An aspartate on a strand, at the end of a short run of acidic residues, marks this site on the ferredoxin component of the naphthalene 1,2-dioxygenase/salicylate 5-hydroxylase systems. The binder is a nanobody of 122 residues. Every structure here, and every rise or fall in binding, comes from computation and has not been checked by experiment.

Target sequence: MTQWLDAAAFDEIEDEDVMRFDHGGHTYAIYRVEDNVYASDGLCTHEHVQLSDGLVMGHVIECPKHNGRFDVRDGRPLCAPVCEKLKTYPAKVEGGRILIEV

Starting nanobody: DVQLVESGGGLVQPGGSLRLSCAASGFPMSSFNMGWFRQAPGKEREFIGAIKRNRGRTFYAVSVKGRFTISRDNSKNTLYLQMNSLRPEDTAVYYCAALEKIGTDGGEADYWGQGTLVTVSS

Structure prediction before any mutation:
Amino acid sequence: MTQWLDAAAFDEIEDEDVMRFDHGGHTYAIYRVEDNVYASDGLCTHEHVQLSDGLVMGHVIECPKHNGRFDVRDGRPLCAPVCEKLKTYPAKVEGGRILIEV
Amino acid sequence: DVQLVESGGGLVQPGGSLRLSCAASGFPMSSFNMGWFRQAPGKEREFIGAIKRNRGRTFYAVSVKGRFTISRDNSKNTLYLQMNSLRPEDTAVYYCAALEKIGTDGGEADYWGQGTLVTVSS
């Protein structure tokens, strides 16, 4: 069973930026691209590195430690050939709040 | 009148350190992501790193990561680049820039400084 969590205010995240959200012993990354929001697991798939410390460029999140790049919309790896897909979660903005379904 | 003025460049031996400053006038530095770029003779301009306007997170090109540190003092409207463990390949004119967005090549800057020369030579 999934639930929608209130992660942050929409205005806390600037365009092309990312923030950390921790809940229930799990860490998540919340992204903003223009007026849209996205969410993923907060740790890079092969590293104990916070993606929230990475660089957002359009719909791409670049891991700060290695050249791992992912599309924030679906988690697909953009570096060839060995990156694992990043788990993503539905996200939406309601009433100025960012909600993610975990 | 918008201005970015770099200073602190000079001649340094390999392995040495140098601190560059970039003084901004005519706009609050806190309103922009701020970046450092460099251009060696005969080469394209290279993104070195940036500091985001929110939360002050920093990002670095692989070629300088672990050796260079970007910081910003908003009360003095000044950006800094601390360069350690300098190598001859770090020889370049260094520019600061005000950026609305940071891209893989550093994006397009809204404002550029005139540059300061750093020479690393044995």

Numbering runs sequentially along each chain, with no antibody scheme, which makes that aspartate the target's Asp17. All edits are in the nanobody. Each mutant is compared with the parent sequence, the best design up to that point.

In CDR2, Arg57 forms a salt bridge with target Asp17 and hydrogen bonds to the target backbone at Ser52 and Gly54. In CDR3, Thr104 rests against target Met57. What does R57Y/T104A do?

Result: Computed binding goes down, and the mutant cannot be placed reliably on the target. Tyrosine lacks arginine's charge and alanine offers less surface than threonine, so either edit could be responsible.

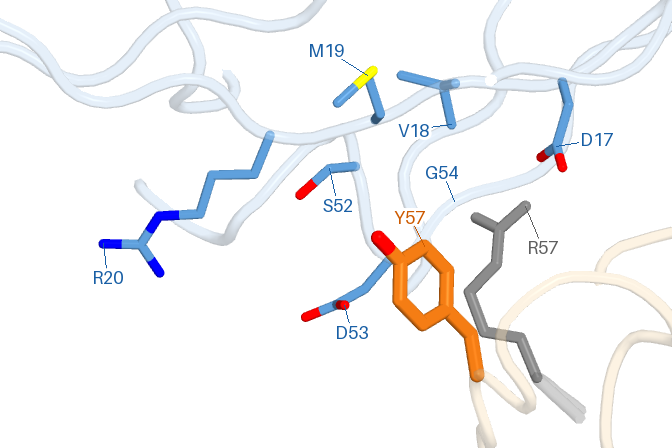
R57Y is shown near target Asp17, Ser52 and Gly54, with the old side chain gray, the new one orange and target residues blue. Only one of the repeated predictions is pictured each time, with dashes for its possible hydrogen bonds; the text follows the consensus of the predictions, so the two can differ.

Asn54 in CDR2 lies against target Glu14, while Arg57 pairs with target Asp17. How does N54L/R57N fare?

Result: Computed binding goes up, and this mutant becomes the parent sequence. Leu54 still lies against Glu14, but Asn57 only grazes Asp17. Elsewhere, the binder's Lys52 gains a salt bridge with Glu14, and its Thr104 loses its packing against target Met57. The new bridge may help offset the lost one, though neither edit can be credited alone.

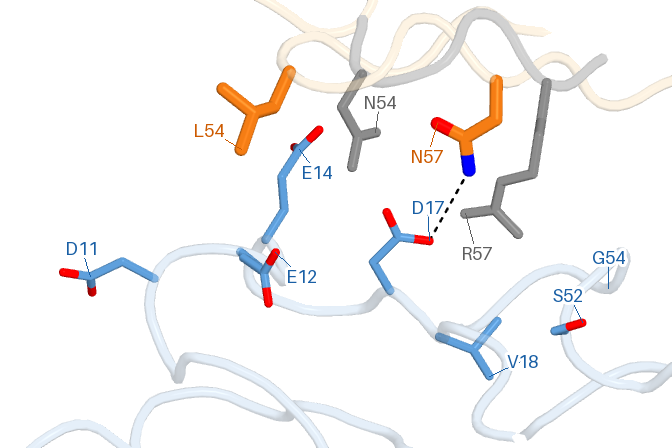
N54L/R57N is shown with target Glu14, Asp17, Ser52 and Gly54.

Lys101 in CDR3 forms salt bridges with target Asp15 and Glu16 and lies along the latter. What follows from K101I?

Result: Computed binding goes down sharply, with no dependable model of the complex. Isoleucine is branched and uncharged, so it probably leaves these neighboring carboxylates without a partner.

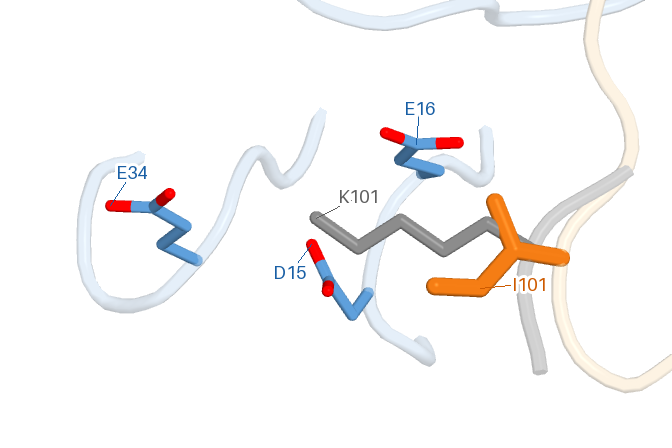
K101I appears beside target Asp15, Glu16 and Glu34.

Leu54 sits against target Glu14, and Asn57 just reaches target Asp17. What happens when L54Y/N57Q enlarges both side chains?

Result: The pair sends computed binding down, and the new contacts are uncertain. An aromatic ring may fit poorly beside Glu14, but its effect cannot be separated from that of the longer amide.

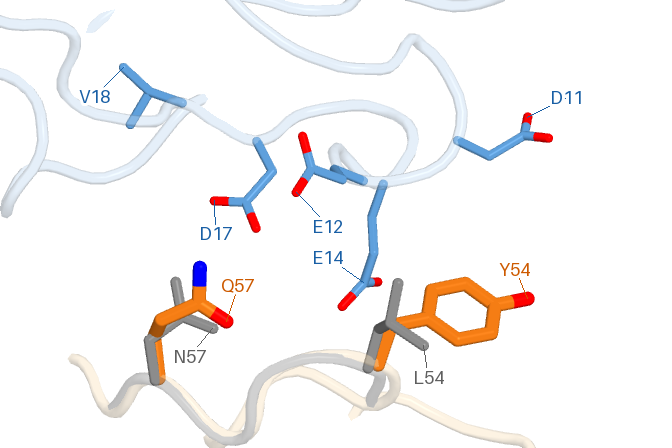
L54Y/N57Q is laid onto the earlier design's pose near target Glu14 and Asp17.

Ile102 in CDR3 makes a hydrophobic contact with target Leu55. Does I102L change anything?

Result: Computed binding goes down, and no trustworthy bound arrangement emerges. The two side chains are isomers, which suggests that the position of the branch matters here as well as hydrophobicity.

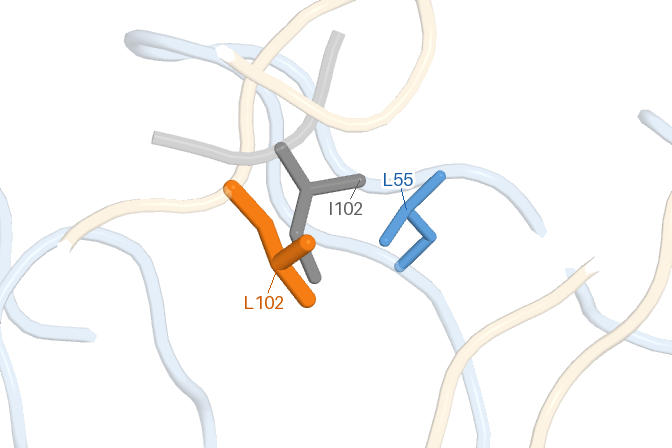
I102L is drawn next to target Leu55.

With Leu54 against target Glu14 and Lys101 paired with target Asp15 and Glu16, what is the effect of L54Y/K101F?

Result: Computed binding goes far down, leaving the binder's position unresolved. Both replacements of Lys101 remove a positive charge and accompany large losses, so charge is a likely cause, although Tyr54 may contribute.

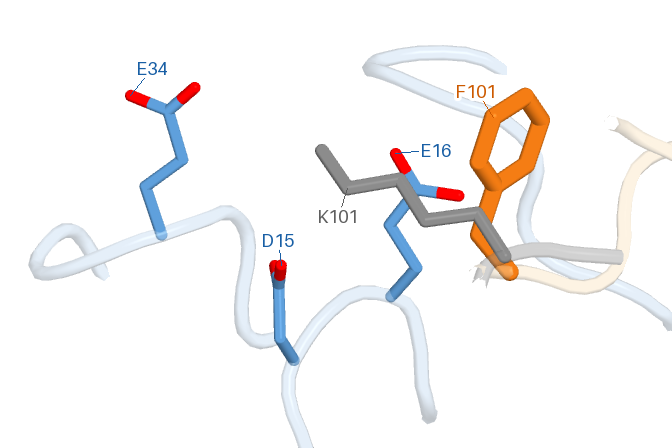
K101F is overlaid on the earlier design's pose beside target Asp15, Glu16 and Glu34.

Lys52 in CDR2 bridges to target Glu14, hydrogen bonds to the backbone of Glu16 and touches Asp17. The binder's Phe59 covers target Gly54 and Leu55. Which way does K52D/F59R move the prediction?

Result: Down goes computed binding, by a wide margin, and the contacts cannot be assigned. Aspartate would bring negative charge to an acidic patch, while arginine would put a charge on a nonpolar one. Either mismatch could be costly.

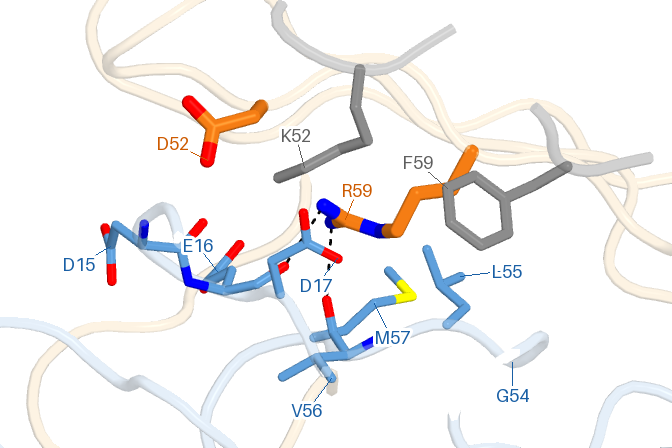
K52D/F59R is shown with target Glu16, Asp17, Gly54 and Leu55.

Also in CDR2, Arg53 pairs with target Glu14, and Arg55 pairs with target Asp17 while hydrogen bonding to the backbone of Val18. What comes of R53T/R55N?

Result: Computed binding goes down steeply, and the model settles on no clear complex. Both replacements are polar but short and neutral, so the loop probably loses reach along with its attraction to the acidic surface.

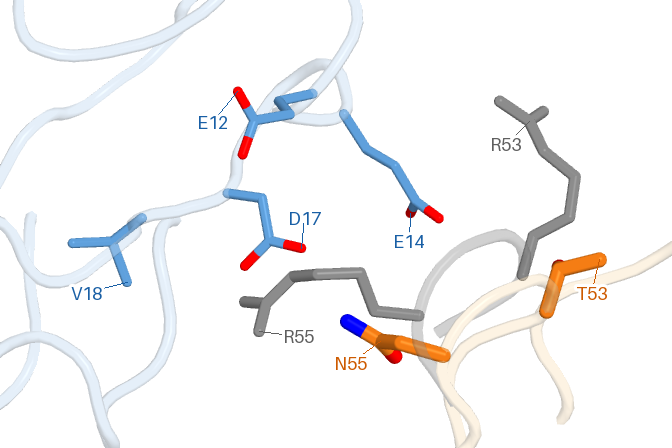
R53T/R55N appears near target Glu14, Asp17 and Val18.

Suppose only Arg55 changes, the partner of target Asp17 and the Val18 backbone. How does R55Y compare with the parent sequence?

Result: This edit alone takes computed binding far down, with no reliable placement. Tyrosine is large and can donate a hydrogen bond, so the missing features are probably arginine's charge and flexibility.

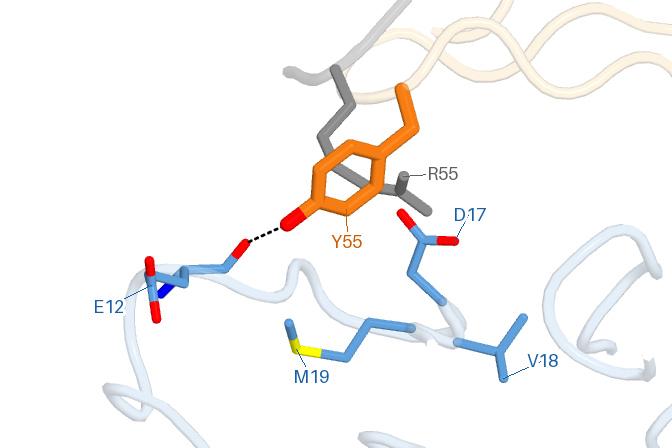
R55Y is drawn with target Asp17, Val18 and Met19.

Leu54 leans on target Glu14, and Asn57 makes only glancing contact with target Asp17. What does L54Q/N57R bring?

Result: Computed binding goes up, and both edits pass into the parent sequence. Gln54 stays against Glu14, bonds to it through its own backbone, and adds a hydrogen bond to the backbone of target Asp11. Arg57, the starting residue, again bridges to Asp17 and bonds to the target backbone at Ser52, Asp53 and Gly54. Together these polar contacts plausibly outweigh the loss of the salt bridge between the binder's Arg53 and Glu14.

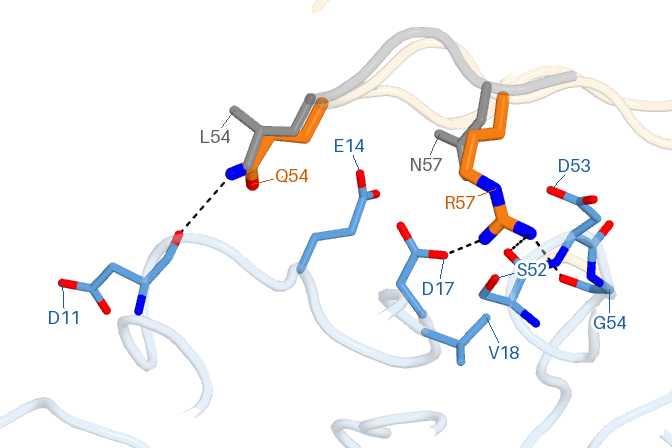
L54Q/N57R is shown among target Asp11, Glu14, Asp17, Ser52, Asp53 and Gly54.

Gln54 now engages target Asp11 and Glu14, while Thr104 brushes target Met57 and Arg69. Where does Q54L/T104D lead?

Result: Computed binding goes down heavily, and the bound geometry is unclear. Leucine cannot make glutamine's side-chain hydrogen bonds, but it is present in an earlier improved mutant. The added negative charge of Asp104 may therefore share the blame.

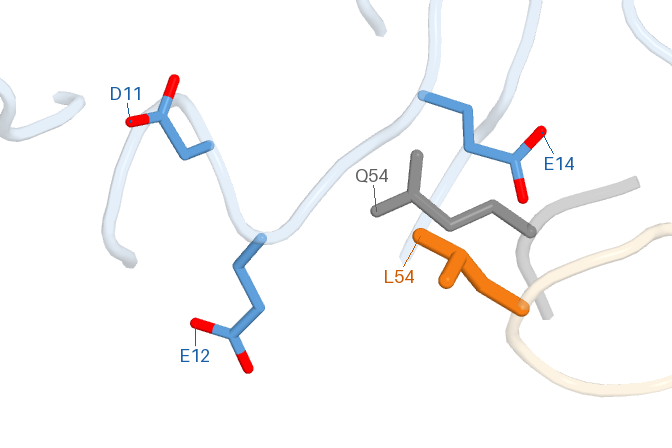
Q54L appears beside target Asp11, Glu12 and Glu14.

Asp105 in CDR3 has no lasting contact with the target. What happens when D105E lengthens it by a methylene group?

Result: Although the charge is unchanged, computed binding goes far down, and the mutant has no well-defined position on the target. The contacts do not explain this loss.

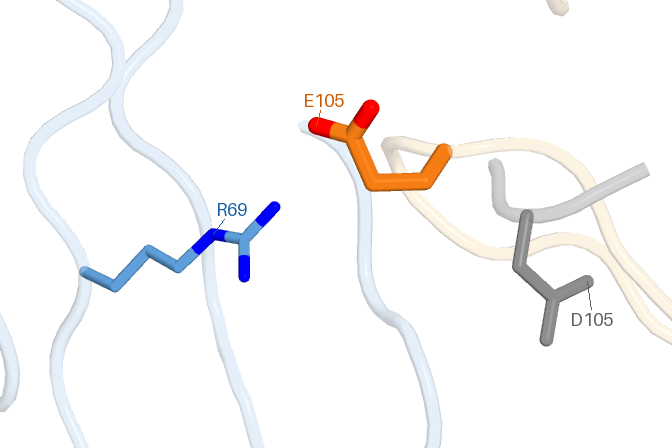
D105E is laid onto the earlier design's pose near target Arg69.

Arg55 holds target Asp17 and the Val18 backbone, and its own backbone now bonds to target Glu14. What is the outcome of R55G?

Result: Computed binding goes down a long way. Gly55 keeps no stable contact, and the binder's Lys52 loses its packing against Glu14 and Asp17 and its hydrogen bond to the backbone of target Asp15. Arg55 thus seems to support its neighbors too, though glycine's flexibility may also loosen the loop.

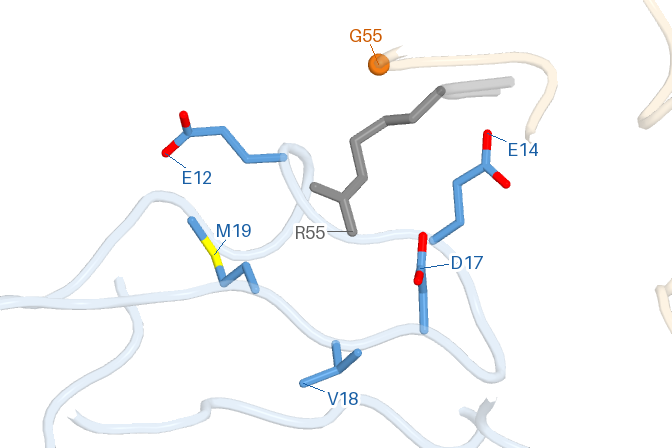
R55G is shown with target Glu14, Asp17 and Val18.

Gly103 in CDR3 makes no consistent contact with the target. How does the design respond to G103N?

Result: Computed binding goes up greatly, and the mutant takes over as the parent sequence. Asn103 itself only skims target Met57, but the binder's Thr104 gains a hydrogen bond to target Arg69, and its Asp105 gains a salt bridge with the same residue. A reasonable inference is that replacing glycine restricts the loop to a shape that presents these neighbors to Arg69.

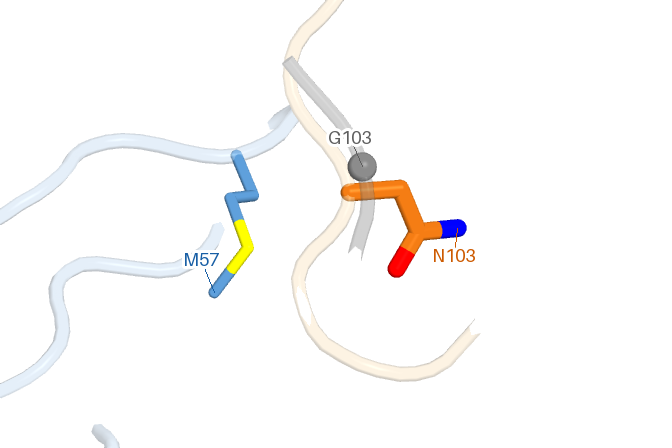
G103N is drawn beside target Met57.

Phe59 lies over target Gly54 and Leu55, and Asp105 now pairs with target Arg69. What does F59K/D105E do?

Result: Computed binding goes down sharply, and the binder shifts on the target. Lys59 lies against target Leu55 and Met57 and bridges to Glu62, while Glu105 finds no steady partner. The binder's Lys52 loses its hold on target Glu14 and the Asp15 backbone. The new salt bridge apparently cannot repay these losses, but D105E is harmful alone in an earlier parent sequence, so the cost of F59K is unknown.

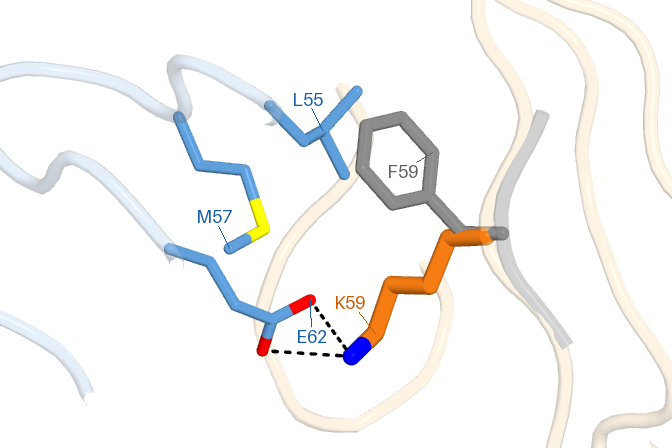
F59K is shown near target Leu55, Met57 and Glu62, with the old binder laid onto the new pose.

Arg57 links target Asp17 with the target backbone from Ser52 to Gly54, and Asp105 bridges to target Arg69. How does R57W/D105E turn out?

Result: This combination drives computed binding far down. Trp57 rests on target Asp53 without arginine's polar bonds, while Glu105 keeps the bridge to Arg69. The binder's Lys52 trades its contacts with target Glu14 and Asp15 for a salt bridge with Asp17, and the binder's Tyr60 and Val62 reach target Asn67. The rearranged CDR2 network may be the problem, though D105E again clouds the attribution.

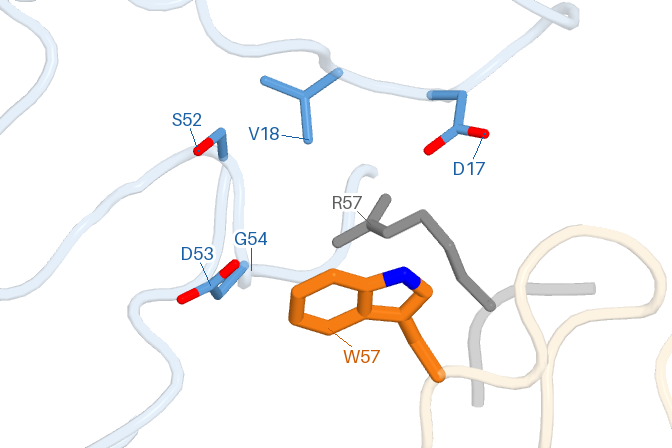
R57W appears with target Asp17, Ser52, Asp53 and Gly54.

Lys52 touches the whole target stretch from Glu14 to Asp17, and Gln54 bonds to target Asp11 and Glu14. What follows from K52G/Q54L?

Result: Computed binding goes down by a large amount, and no convincing complex is modelled. Neither new side chain can form a salt bridge or hydrogen bond, which probably leaves the acidic stretch poorly matched.

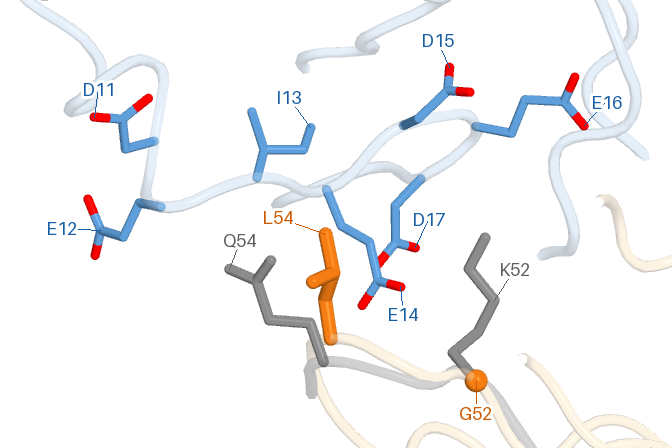
K52G/Q54L is overlaid on the earlier design's pose near target Asp11 and Glu14 through Asp17.

Lys52 and Arg55 form salt bridges with target Glu14 and Asp17, respectively, and both bond to the target backbone. What is the effect of K52H/R55N?

Result: Computed binding goes far down, and the new contacts remain undetermined. Histidine is mostly uncharged at neutral pH and asparagine is neutral, so polarity without charge or length seems insufficient at one or both positions.

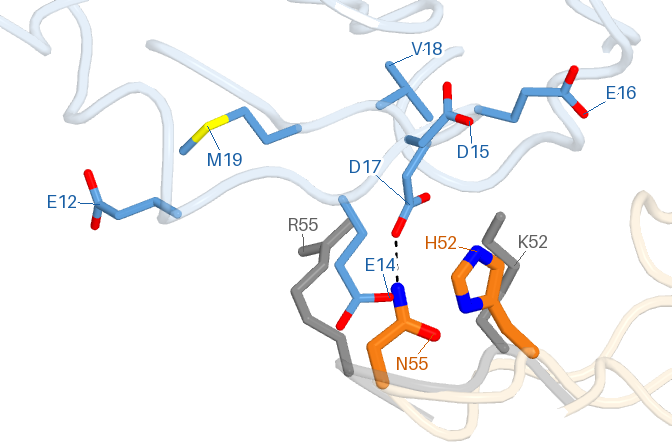
K52H/R55N is shown with target Glu14, Asp15, Glu16, Asp17 and Val18.

The best design in the series differs from the start by N54Q/G103N. Its computed binding is far above that of the starting nanobody, and its interface is predicted with moderate confidence.

Final nanobody: DVQLVESGGGLVQPGGSLRLSCAASGFPMSSFNMGWFRQAPGKEREFIGAIKRQRGRTFYAVSVKGRFTISRDNSKNTLYLQMNSLRPEDTAVYYCAALEKINTDGGEADYWGQGTLVTVSS

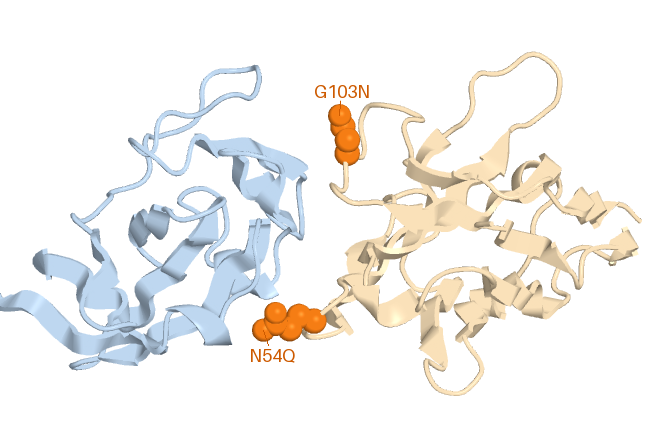
The whole final complex is shown with the target pale blue, the binder pale orange and the side chains that differ from the start as orange spheres.

Against this target, the predictions favor long, positively charged side chains facing the acidic run from Glu14 to Asp17. The binder's Lys52 pairs with Glu14, its Lys101 with Asp15 and Glu16, and its Arg55 and Arg57 with Asp17. Single edits give the clearest support for Arg55 and Lys101. Lys52 changes only alongside other residues, and Arg57 appears more negotiable, since one improved mutant has asparagine there. At binder position 54, glutamine extends the hydrogen bonding to the target backbone.

Beside this charged patch, the models favor nonpolar cover for target Leu55, supplied by the binder's Phe59 and Ile102, with isoleucine preferred to leucine. They also favor asparagine over glycine at binder position 103, probably because it helps Thr104 and Asp105 meet target Arg69.

The changes to avoid, on these predictions, are removing the positive charge at binder positions 55 and 101, removing or reversing it at 52, and lengthening Asp105 to glutamate. Aromatic residues at binder positions 54 and 57 also look unpromising, although they appear only in combination with other edits.